A binder for this site on dihydroneopterin aldolase from Methanopyrus kandleri has to compete with water for a surface rich in charged side chains and loop backbone. Any polar group it buries needs a new partner to repay the loss of solvent. The structures and binding effects described here were all computed, and none was measured.

Target sequence: MKYFKRLSDRERAIFEAGITLGAIYHQFCGTPVSPGTAEEVAKCIERAALLQPCVIDARVEVDVSSEDTDNYGGYTEVSGRNLRVTIVTRCGEWEAVGKLEFIEELNYPLMWVEEIRRVEQ

Starting antibody Fv: VH: QITLKESGPTLVKPTQTLTLTCTVSGFKVRYYNIHWIRQPPGKALEWLGVIELQGVKEYNAAFMSRLTITKDNSKNQVVLTMNNMDPVDTATYYCARALGNSGIFSYWGQGTLVTVSS VL: DIQMTQSPSSLSASVGDRVTITCKASQDIEDFLAWYQQKPGKAPKLLIYDATKLHTGVPDRFSGSGYGTDFTFTISSLQPEDIATYFCQQDYDDEATFGQGTKLEIK

Co-folded model of the target and the binder:
Amino acid sequence: MKYFKRLSDRERAIFEAGITLGAIYHQFCGTPVSPGTAEEVAKCIERAALLQPCVIDARVEVDVSSEDTDNYGGYTEVSGRNLRVTIVTRCGEWEAVGKLEFIEELNYPLMWVEEIRRVEQ
Amino acid sequence: QITLKESGPTLVKPTQTLTLTCTVSGFKVRYYNIHWIRQPPGKALEWLGVIELQGVKEYNAAFMSRLTITKDNSKNQVVLTMNNMDPVDTATYYCARALGNSGIFSYWGQGTLVTVSS
Amino acid sequence: DIQMTQSPSSLSASVGDRVTITCKASQDIEDFLAWYQQKPGKAPKLLIYDATKLHTGVPDRFSGSGYGTDFTFTISSLQPEDIATYFCQQDYDDEATFGQGTKLEIK
Repeated sequence: MKYFKRLSDRERAIFEAGITLGAIYHQFCGTPVSPGTAEEVAKCIERAALLQPCVIDARVEVDVSSEDTDNYGGYTEVSGRNLRVTIVTRCGEWEAVGKLEFIEELNYPLMWVEEIRRVEQ
Repeated sequence: QITLKESGPTLVKPTQTLTLTCTVSGFKVRYYNIHWIRQPPGKALEWLGVIELQGVKEYNAAFMSRLTITKDNSKNQVVLTMNNMDPVDTATYYCARALGNSGIFSYWGQGTLVTVSS
Repeated sequence: DIQMTQSPSSLSASVGDRVTITCKASQDIEDFLAWYQQKPGKAPKLLIYDATKLHTGVPDRFSGSGYGTDFTFTISSLQPEDIATYFCQQDYDDEATFGQGTKLEIK
């Protein structure tokens, strides 16, 4: 298809990692979650990510404590503060490792590409 | 070593369905775009279609009503199915791997001649 | 679809000659043009992509130029092993189309 013709496999792996991280953040933040449901919510996010183009691996953690749910509803939400994501994409012989994590020193849920590597075809 | 190899019947009667299999080695079809191109004897190449790494398909408009491309990542194979064959469909059929995300073909199979006649 | 018109249809030249083949697109295709070599009974071999870039392992006597609608393929000094049919291909849109080819022979 014409939409990706100007991208190398390396560039596309990077793009697909980035857009997947952005999609996870914006689609799942706000989802109700508790300590008892966090693992299931994380697995659902992983399975959704694996449907995206080039995604070959997804690791998601949602860090929720009982202290976070000491409120009227007994739950909290998926947010940039409690969401940790690692995405691996592959296009051709290139993989990219994308990360989403709250960085305390920046006070920010940062998305970045941690590694770009060539793999055997 | 990267190779692609087309296999299937070499003689097909008019109206029958052609099925060709592209078996590849040296790479996994899961991560690459695989195209089908044909060449009628003494004529220009004609692009038939592509199956992209994520499974999206695109077909030449002239053939899309009777053309299907599928793949099996576990077998490392791509399959072309073309219905209602006619003598004008006589050609050498190639599968090819694209250069990156382009529609340019850096690796080609050896080709298989398919003759359509009574 | 995009039509690719190639000239000449055949060409005869001597070893050492400079050979030029042209390809014209029916619309602006920018630099989305490739050149192939095909010997009898063999699959095509990619020589040049993006109008000007040599594919890996291709000798530097082969070159390409052009942008938009008019493209040129050149062999700077013809060698005996260059006997083949040469053709262009656009990949600007989803439906790749090919020139009809130029048959190159040695005198």

H: and L: mark the binder's heavy and light chains, and unprefixed residues belong to the target. Numbering is sequential along each chain. Each mutant was compared with the baseline, the best design up to that point.

## Mutant 1

With H:p.Asn101Ser in CDR-H3, the Fv was predicted to bind about as before. Asparagine had rested against Phe4 and hydrogen-bonded to Arg12 and the Leu7 backbone. The shorter serine kept Phe4 and Arg12 but missed Leu7. A new salt bridge from L:Asp50 to Arg6 may have compensated. The starting design remained the baseline.

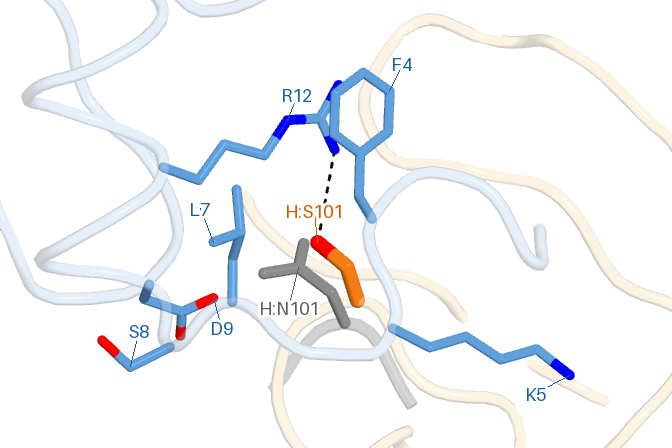
H:p.Asn101Ser, with the old side chain gray, the new one orange and target residues, including Phe4, Leu7 and Arg12, blue. Dashes in these pictures mark polar contacts in a single prediction; the discussion ignores those that don't recur across predictions.

## Mutant 2

Against the baseline, H:p.Tyr32Asn, H:p.Asn101Leu and H:p.Gly103Asp together lost heavily on predicted binding and were discarded. H:Tyr32 had engaged Gly92, Glu93 and Gln121, H:Asn101 had bonded to Leu7 and Arg12, and H:Gly103 had grazed Lys5. The replacements could not be placed reliably, so the cause remained unresolved.

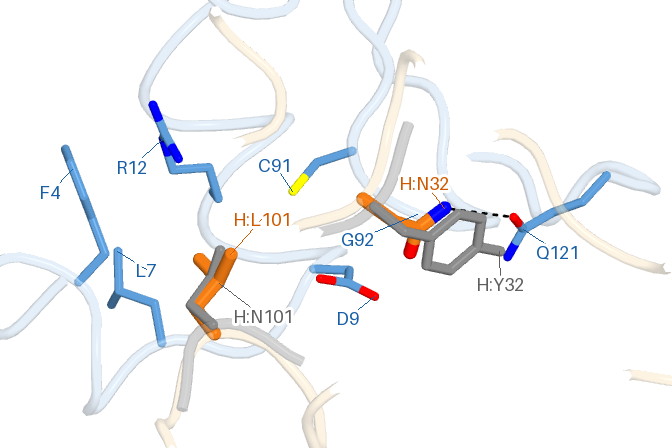
H:p.Asn101Leu and H:p.Tyr32Asn with target Phe4, Arg12, Gly92 and Gln121.

## Mutant 3

H:p.Val56Ile in CDR-H2 was computed to be affinity-neutral. Neither side chain held a lasting contact with the target, so the extra carbon presumably had nothing to bury against. Nearby, H:Gln54 gained hydrogen bonds to the Leu51 and Cys54 backbones without evident benefit. Valine stayed.

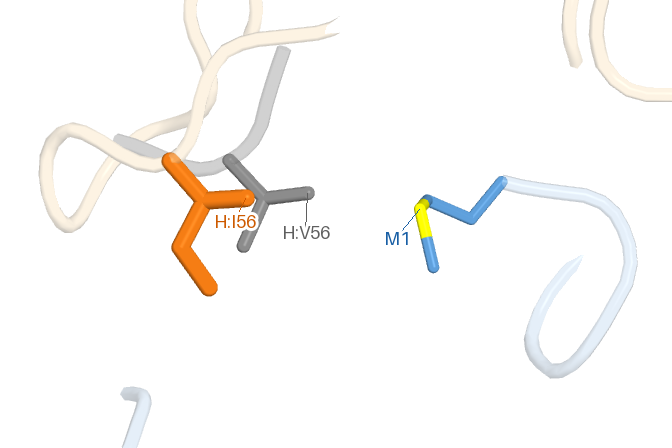
H:p.Val56Ile with target Met1.

## Mutant 4

With H:p.Tyr32His, H:p.Gly100Asp and H:p.Asn101Gln, the binder was predicted to grip the target better, and all three entered the baseline. Where glycine had only brushed Asp9, H:Asp100 lay against Ser8 and Asp9 and hydrogen-bonded to the Asp9 backbone, despite bringing like charges together. The longer amide of H:Gln101 packed against Phe4, Leu7 and Arg12 and bonded to Asp9 and Arg12.

In CDR-H1, H:His32 kept Gly92 but gave up tyrosine's bonds to Glu93 and Gln121, while H:Lys28 and H:Arg97 also released Gln121. The CDR-H3 gains plausibly outweighed these losses, though this mutant could not apportion credit.

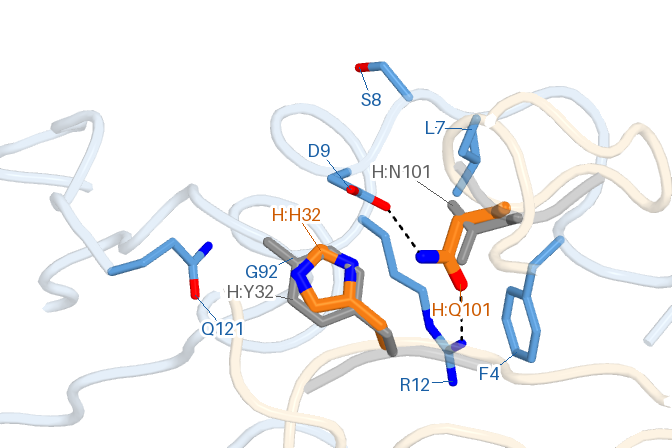
H:p.Asn101Gln and H:p.Tyr32His with target Phe4, Leu7, Asp9, Arg12 and Gly92.

## Mutant 5

H:p.Tyr31Phe in CDR-H1 gave a slightly stronger predicted binder and became the baseline. The ring still lay on Arg90 and Gly92, and the main-chain hydrogen bond with Gly92 survived. Without its hydroxyl it also met Ile56, suggesting that a nonpolar ring tip suited this patch. Next door, H:His32 gained a hydrogen bond to Glu93.

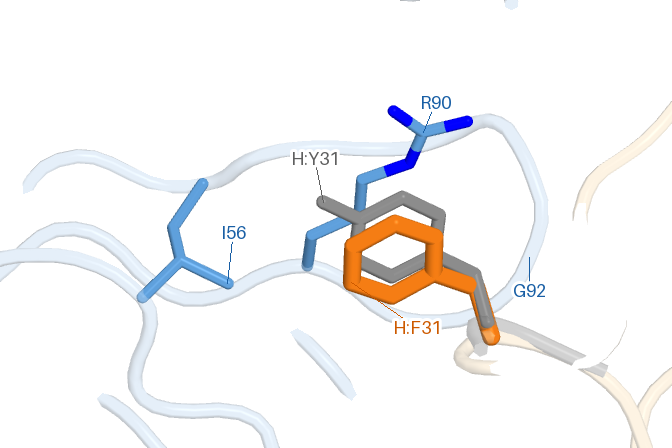
H:p.Tyr31Phe with target Ile56, Arg90 and Gly92.

## Mutant 6

For the combination of H:p.Gly26Thr, H:p.Gln54Asp and L:p.Asp91Tyr, modelled binding was worse. H:Thr26 gained a backbone hydrogen bond to Gln121, and H:Asp54 turned glancing contacts into an Arg12 salt bridge and packing on Pro53. On the light chain, L:Tyr91 lost aspartate's backbone bond to Lys5, and L:Phe32 also left Lys5. The new polar pairings may not have repaid their desolvation and these losses. Nothing was kept.

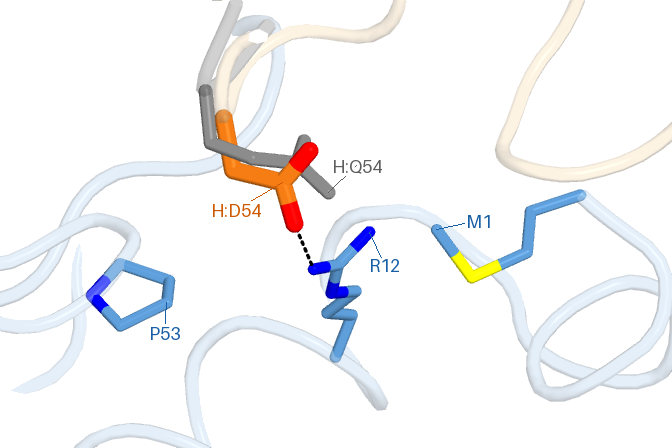
H:p.Gln54Asp with target Met1, Arg12 and Pro53.

## Mutant 7

H:p.Phe31Tyr, H:p.His32Phe and H:p.Gln101Ser together fell far behind the baseline in predicted binding and were dropped. H:Tyr31 lost Ile56, and H:Phe32 touched Glu93 without histidine's hydrogen bond. H:Ser101 retained only Phe4, lacking even the Arg12 bond that serine had made in mutant 1. The loss of polar anchors in both loops probably contributed.

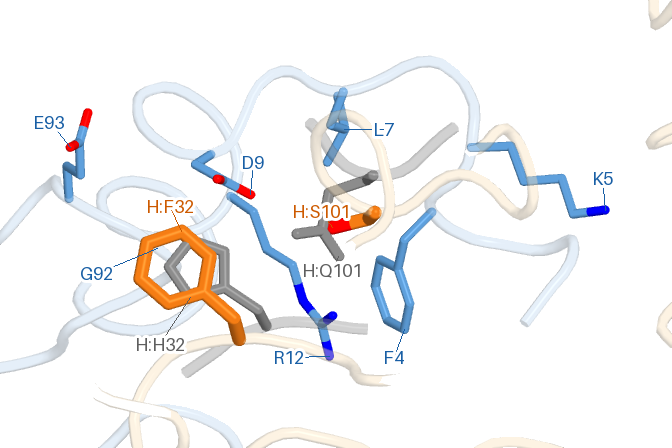
H:p.Gln101Ser and H:p.His32Phe with target Phe4, Asp9, Arg12, Gly92 and Glu93.

## Mutant 8

The prediction for H:p.Gly26His was affinity-neutral. Like glycine, histidine only skimmed Gln121, which suggested that this end of CDR-H1 lay too far out for a ring to help. The H:His32 bond to Glu93 disappeared, and H:Val56 met Met1. The baseline stood.

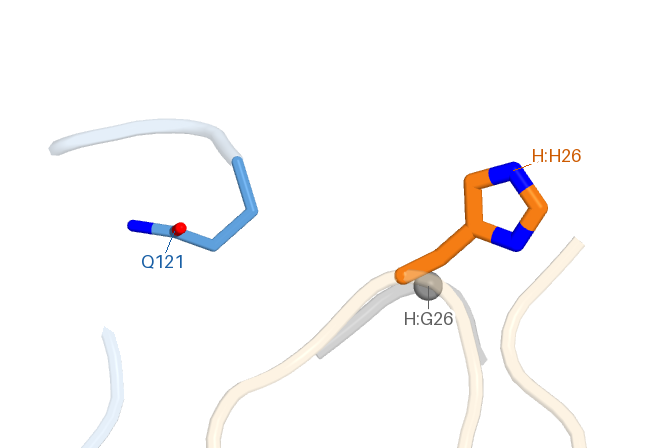
H:p.Gly26His with target Gln121.

## Mutant 9

With H:p.Phe27Thr, the expected grip on the target weakened, so phenylalanine stayed. The ring had made only marginal contact with Glu93 and Gln121, whereas threonine gained a backbone bond to Gln121. Glu93 traded its H:His32 bond for a salt bridge with H:Arg97. These contacts did not explain the decline; the ring may have supported the shape of CDR-H1.

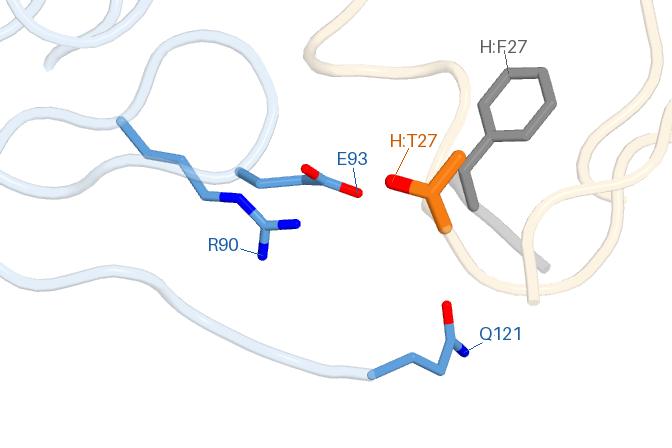
H:p.Phe27Thr with target Arg90, Glu93 and Gln121.

## Mutant 10

H:p.Gly26Asp, H:p.Lys28Thr and L:p.Asp94Gln gave a binder predicted to be about as effective as the baseline, and were not retained. H:Asp26 remained peripheral, while H:Thr28 gained a backbone bond to Gln121. In CDR-L3, L:Gln94 preserved the hydrogen bond to the Lys2 backbone but shifted its packing from Lys2 to Met1, apparently an even exchange.

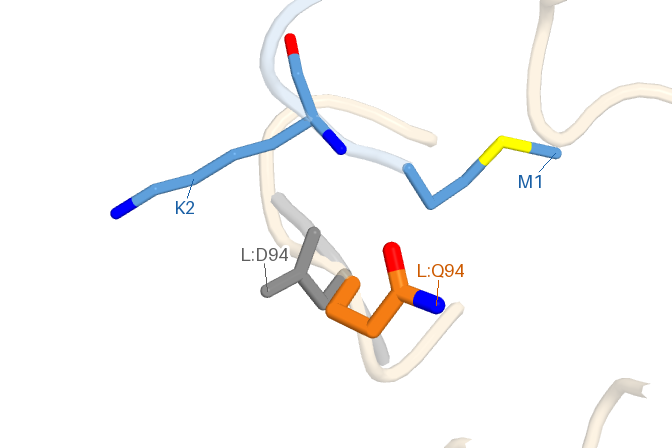
L:p.Asp94Gln with target Met1 and Lys2.

## Mutant 11

For L:p.Asp91Tyr alone, computed binding was essentially unchanged. The backbone hydrogen bond to Lys5 gave way to a faint contact, so that bond appeared dispensable. The decline in mutant 6 therefore probably involved its heavy-chain mutations, alone or in combination with this one. The baseline kept aspartate.

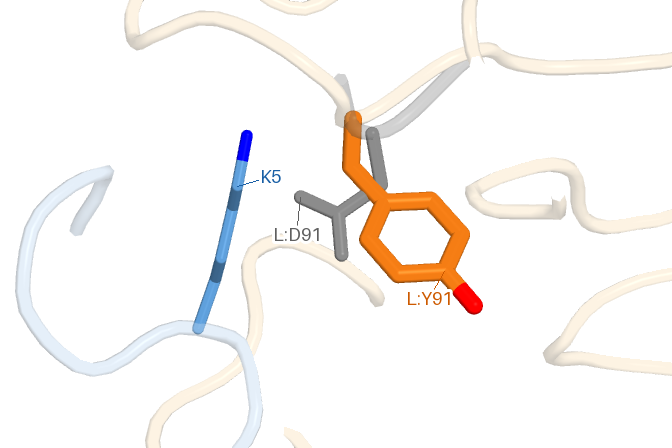
L:p.Asp91Tyr with target Lys5.

## Mutant 12

Against the baseline, the reversion H:p.Asp100Gly lost on predicted binding and was rejected. It removed the like-charge pairing with Asp9, but also the Ser8 packing and the hydrogen bond to the Asp9 backbone. This isolated a contribution from H:Asp100, whose contacts, and perhaps lower flexibility, seemed to outweigh the repulsion.

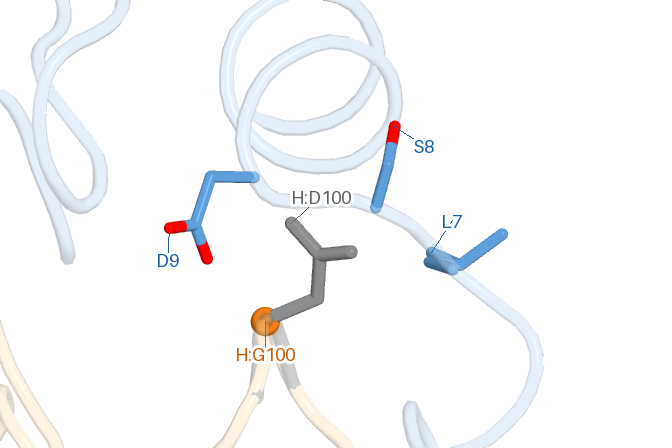
H:p.Asp100Gly with target Leu7, Ser8 and Asp9.

## Mutant 13

Together, H:p.Phe27Leu, H:p.Phe31Tyr and L:p.Asp91Glu were modelled as affinity-reducing and were set aside. H:Leu27 settled against Gln121 and L:Glu91 kept the backbone bond to Lys5, but H:Tyr31 again lost Ile56. Packing on Met1 and Lys2 also diminished. The result fitted the earlier preferences for phenylalanine at both heavy-chain positions without separating them.

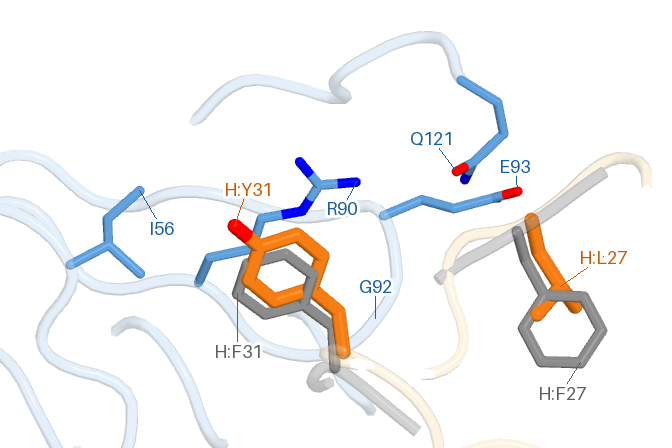
H:p.Phe31Tyr and H:p.Phe27Leu with target Ile56, Arg90, Gly92 and Gln121.

## Mutant 14

With H:p.Phe31Trp, the binder was predicted to hold the target less well. Tryptophan reproduced phenylalanine's contacts with Ile56, Arg90 and Gly92, so these offered no explanation. Farther away, L:Phe32 and L:Tyr92 lost contacts with Lys5, possibly because the larger ring shifted the whole Fv. Phenylalanine was retained.

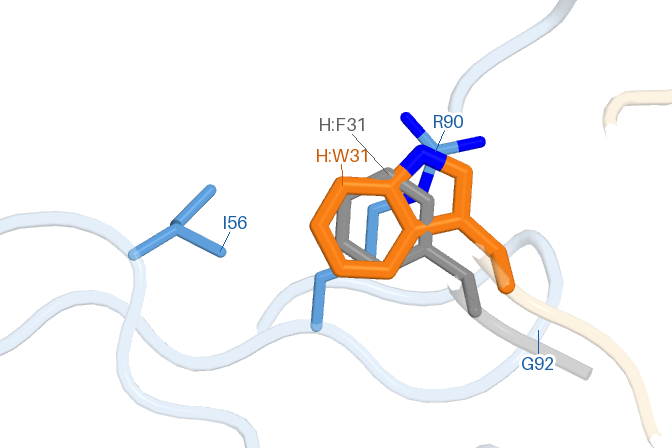
H:p.Phe31Trp with target Ile56, Arg90 and Gly92.

## Mutant 15

H:p.Gln101Leu made a weaker predicted binder and was not adopted. Leucine still packed against Phe4 and Arg12 and reached Cys91, but the side-chain hydrogen bonds to Asp9 and Arg12 and the main-chain bond with Leu7 were gone. Nonpolar bulk apparently could not replace an amide between these charged residues.

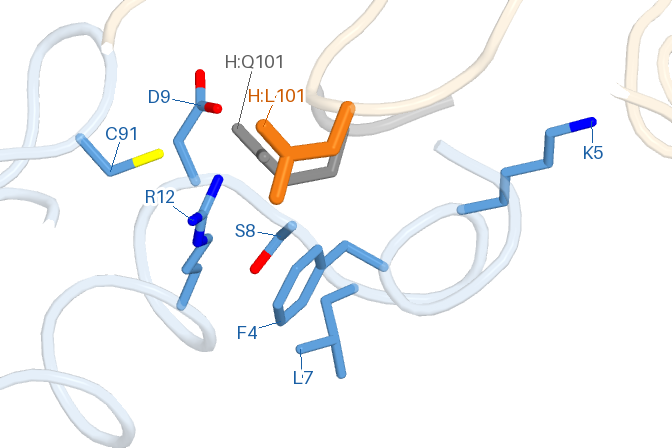
H:p.Gln101Leu with target Phe4, Leu7, Asp9, Arg12 and Cys91.

## Mutant 16

For the variant carrying H:p.Ser102Phe, L:p.Phe32Tyr and L:p.Asp91Trp, predicted binding was slightly better, and all three were kept. Serine had scarcely reached Lys5, whereas H:Phe102 lay against Arg6 and Leu7. In CDR-L1, L:Tyr32 kept its packing on Lys5 and Arg6 and added a hydrogen bond to Arg6. L:Trp91 exchanged the backbone bond to Lys5 for packing on both basic residues.

Aromatic rings can cover the long stems of lysine and arginine and attract their positive charges. That may have offset the lost salt bridge from L:Glu30 to Arg6, although no single mutation could be credited.

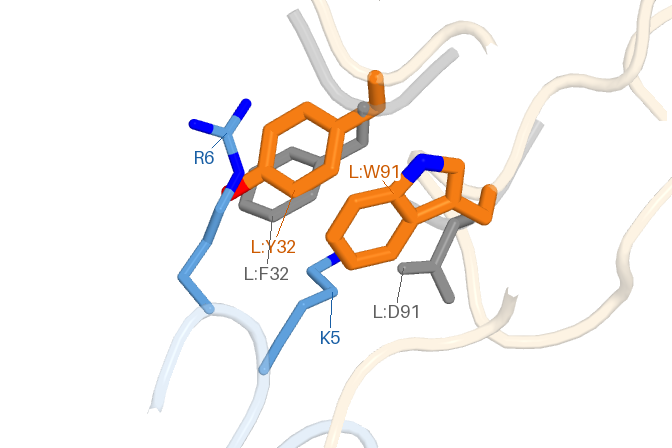
L:p.Phe32Tyr and L:p.Asp91Trp with target Lys5 and Arg6.

## The resulting design

Mutant 16 was the best overall, with far better predicted binding than the start and a confidently modelled interface. It carried H:p.Tyr31Phe, H:p.Tyr32His, H:p.Gly100Asp, H:p.Asn101Gln, H:p.Ser102Phe, L:p.Phe32Tyr and L:p.Asp91Trp.

Final sequence: VH: QITLKESGPTLVKPTQTLTLTCTVSGFKVRFHNIHWIRQPPGKALEWLGVIELQGVKEYNAAFMSRLTITKDNSKNQVVLTMNNMDPVDTATYYCARALDQFGIFSYWGQGTLVTVSS VL: DIQMTQSPSSLSASVGDRVTITCKASQDIEDYLAWYQQKPGKAPKLLIYDATKLHTGVPDRFSGSGYGTDFTFTISSLQPEDIATYFCQQWYDDEATFGQGTKLEIK

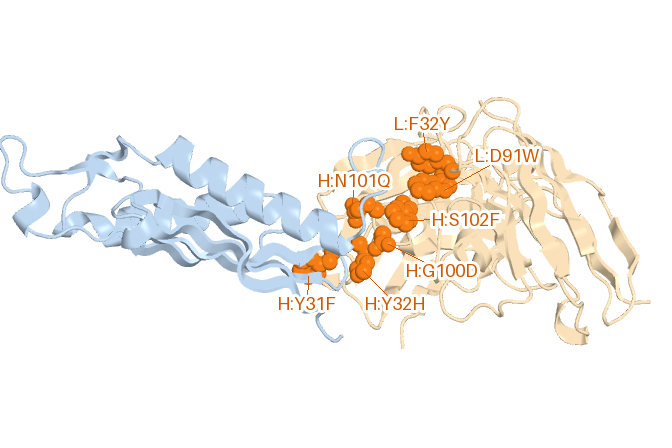
The final complex, with the target pale blue, the binder pale orange and side chains that differ from the start as orange spheres.

The predictions favored a CDR-H3 that paired with the polar groups near the target's N-terminus: H:Asp100 at the Asp9 backbone, and the long amide of H:Gln101 between Asp9 and Arg12. Around Lys5, Arg6 and Leu7, they slightly favored the aromatic set of H:Phe102, L:Tyr32 and L:Trp91, with L:Asp31 and L:Asp50 supplying salt bridges to Arg6.

In CDR-H1, they favored H:Phe31 over tyrosine or tryptophan against Ile56, Arg90 and Gly92, and keeping H:Phe27 despite its sparse contacts. H:His32 rested on Gly92, but its bond to Glu93 was a poor guide, vanishing in better, equal and worse mutants alike. Changes at H:Gly26 and H:Val56 offered little. The predictions argued against glycine at H:100, leucine at H:101 and threonine at H:27, and against assuming that an added hydrogen bond or salt bridge means tighter binding.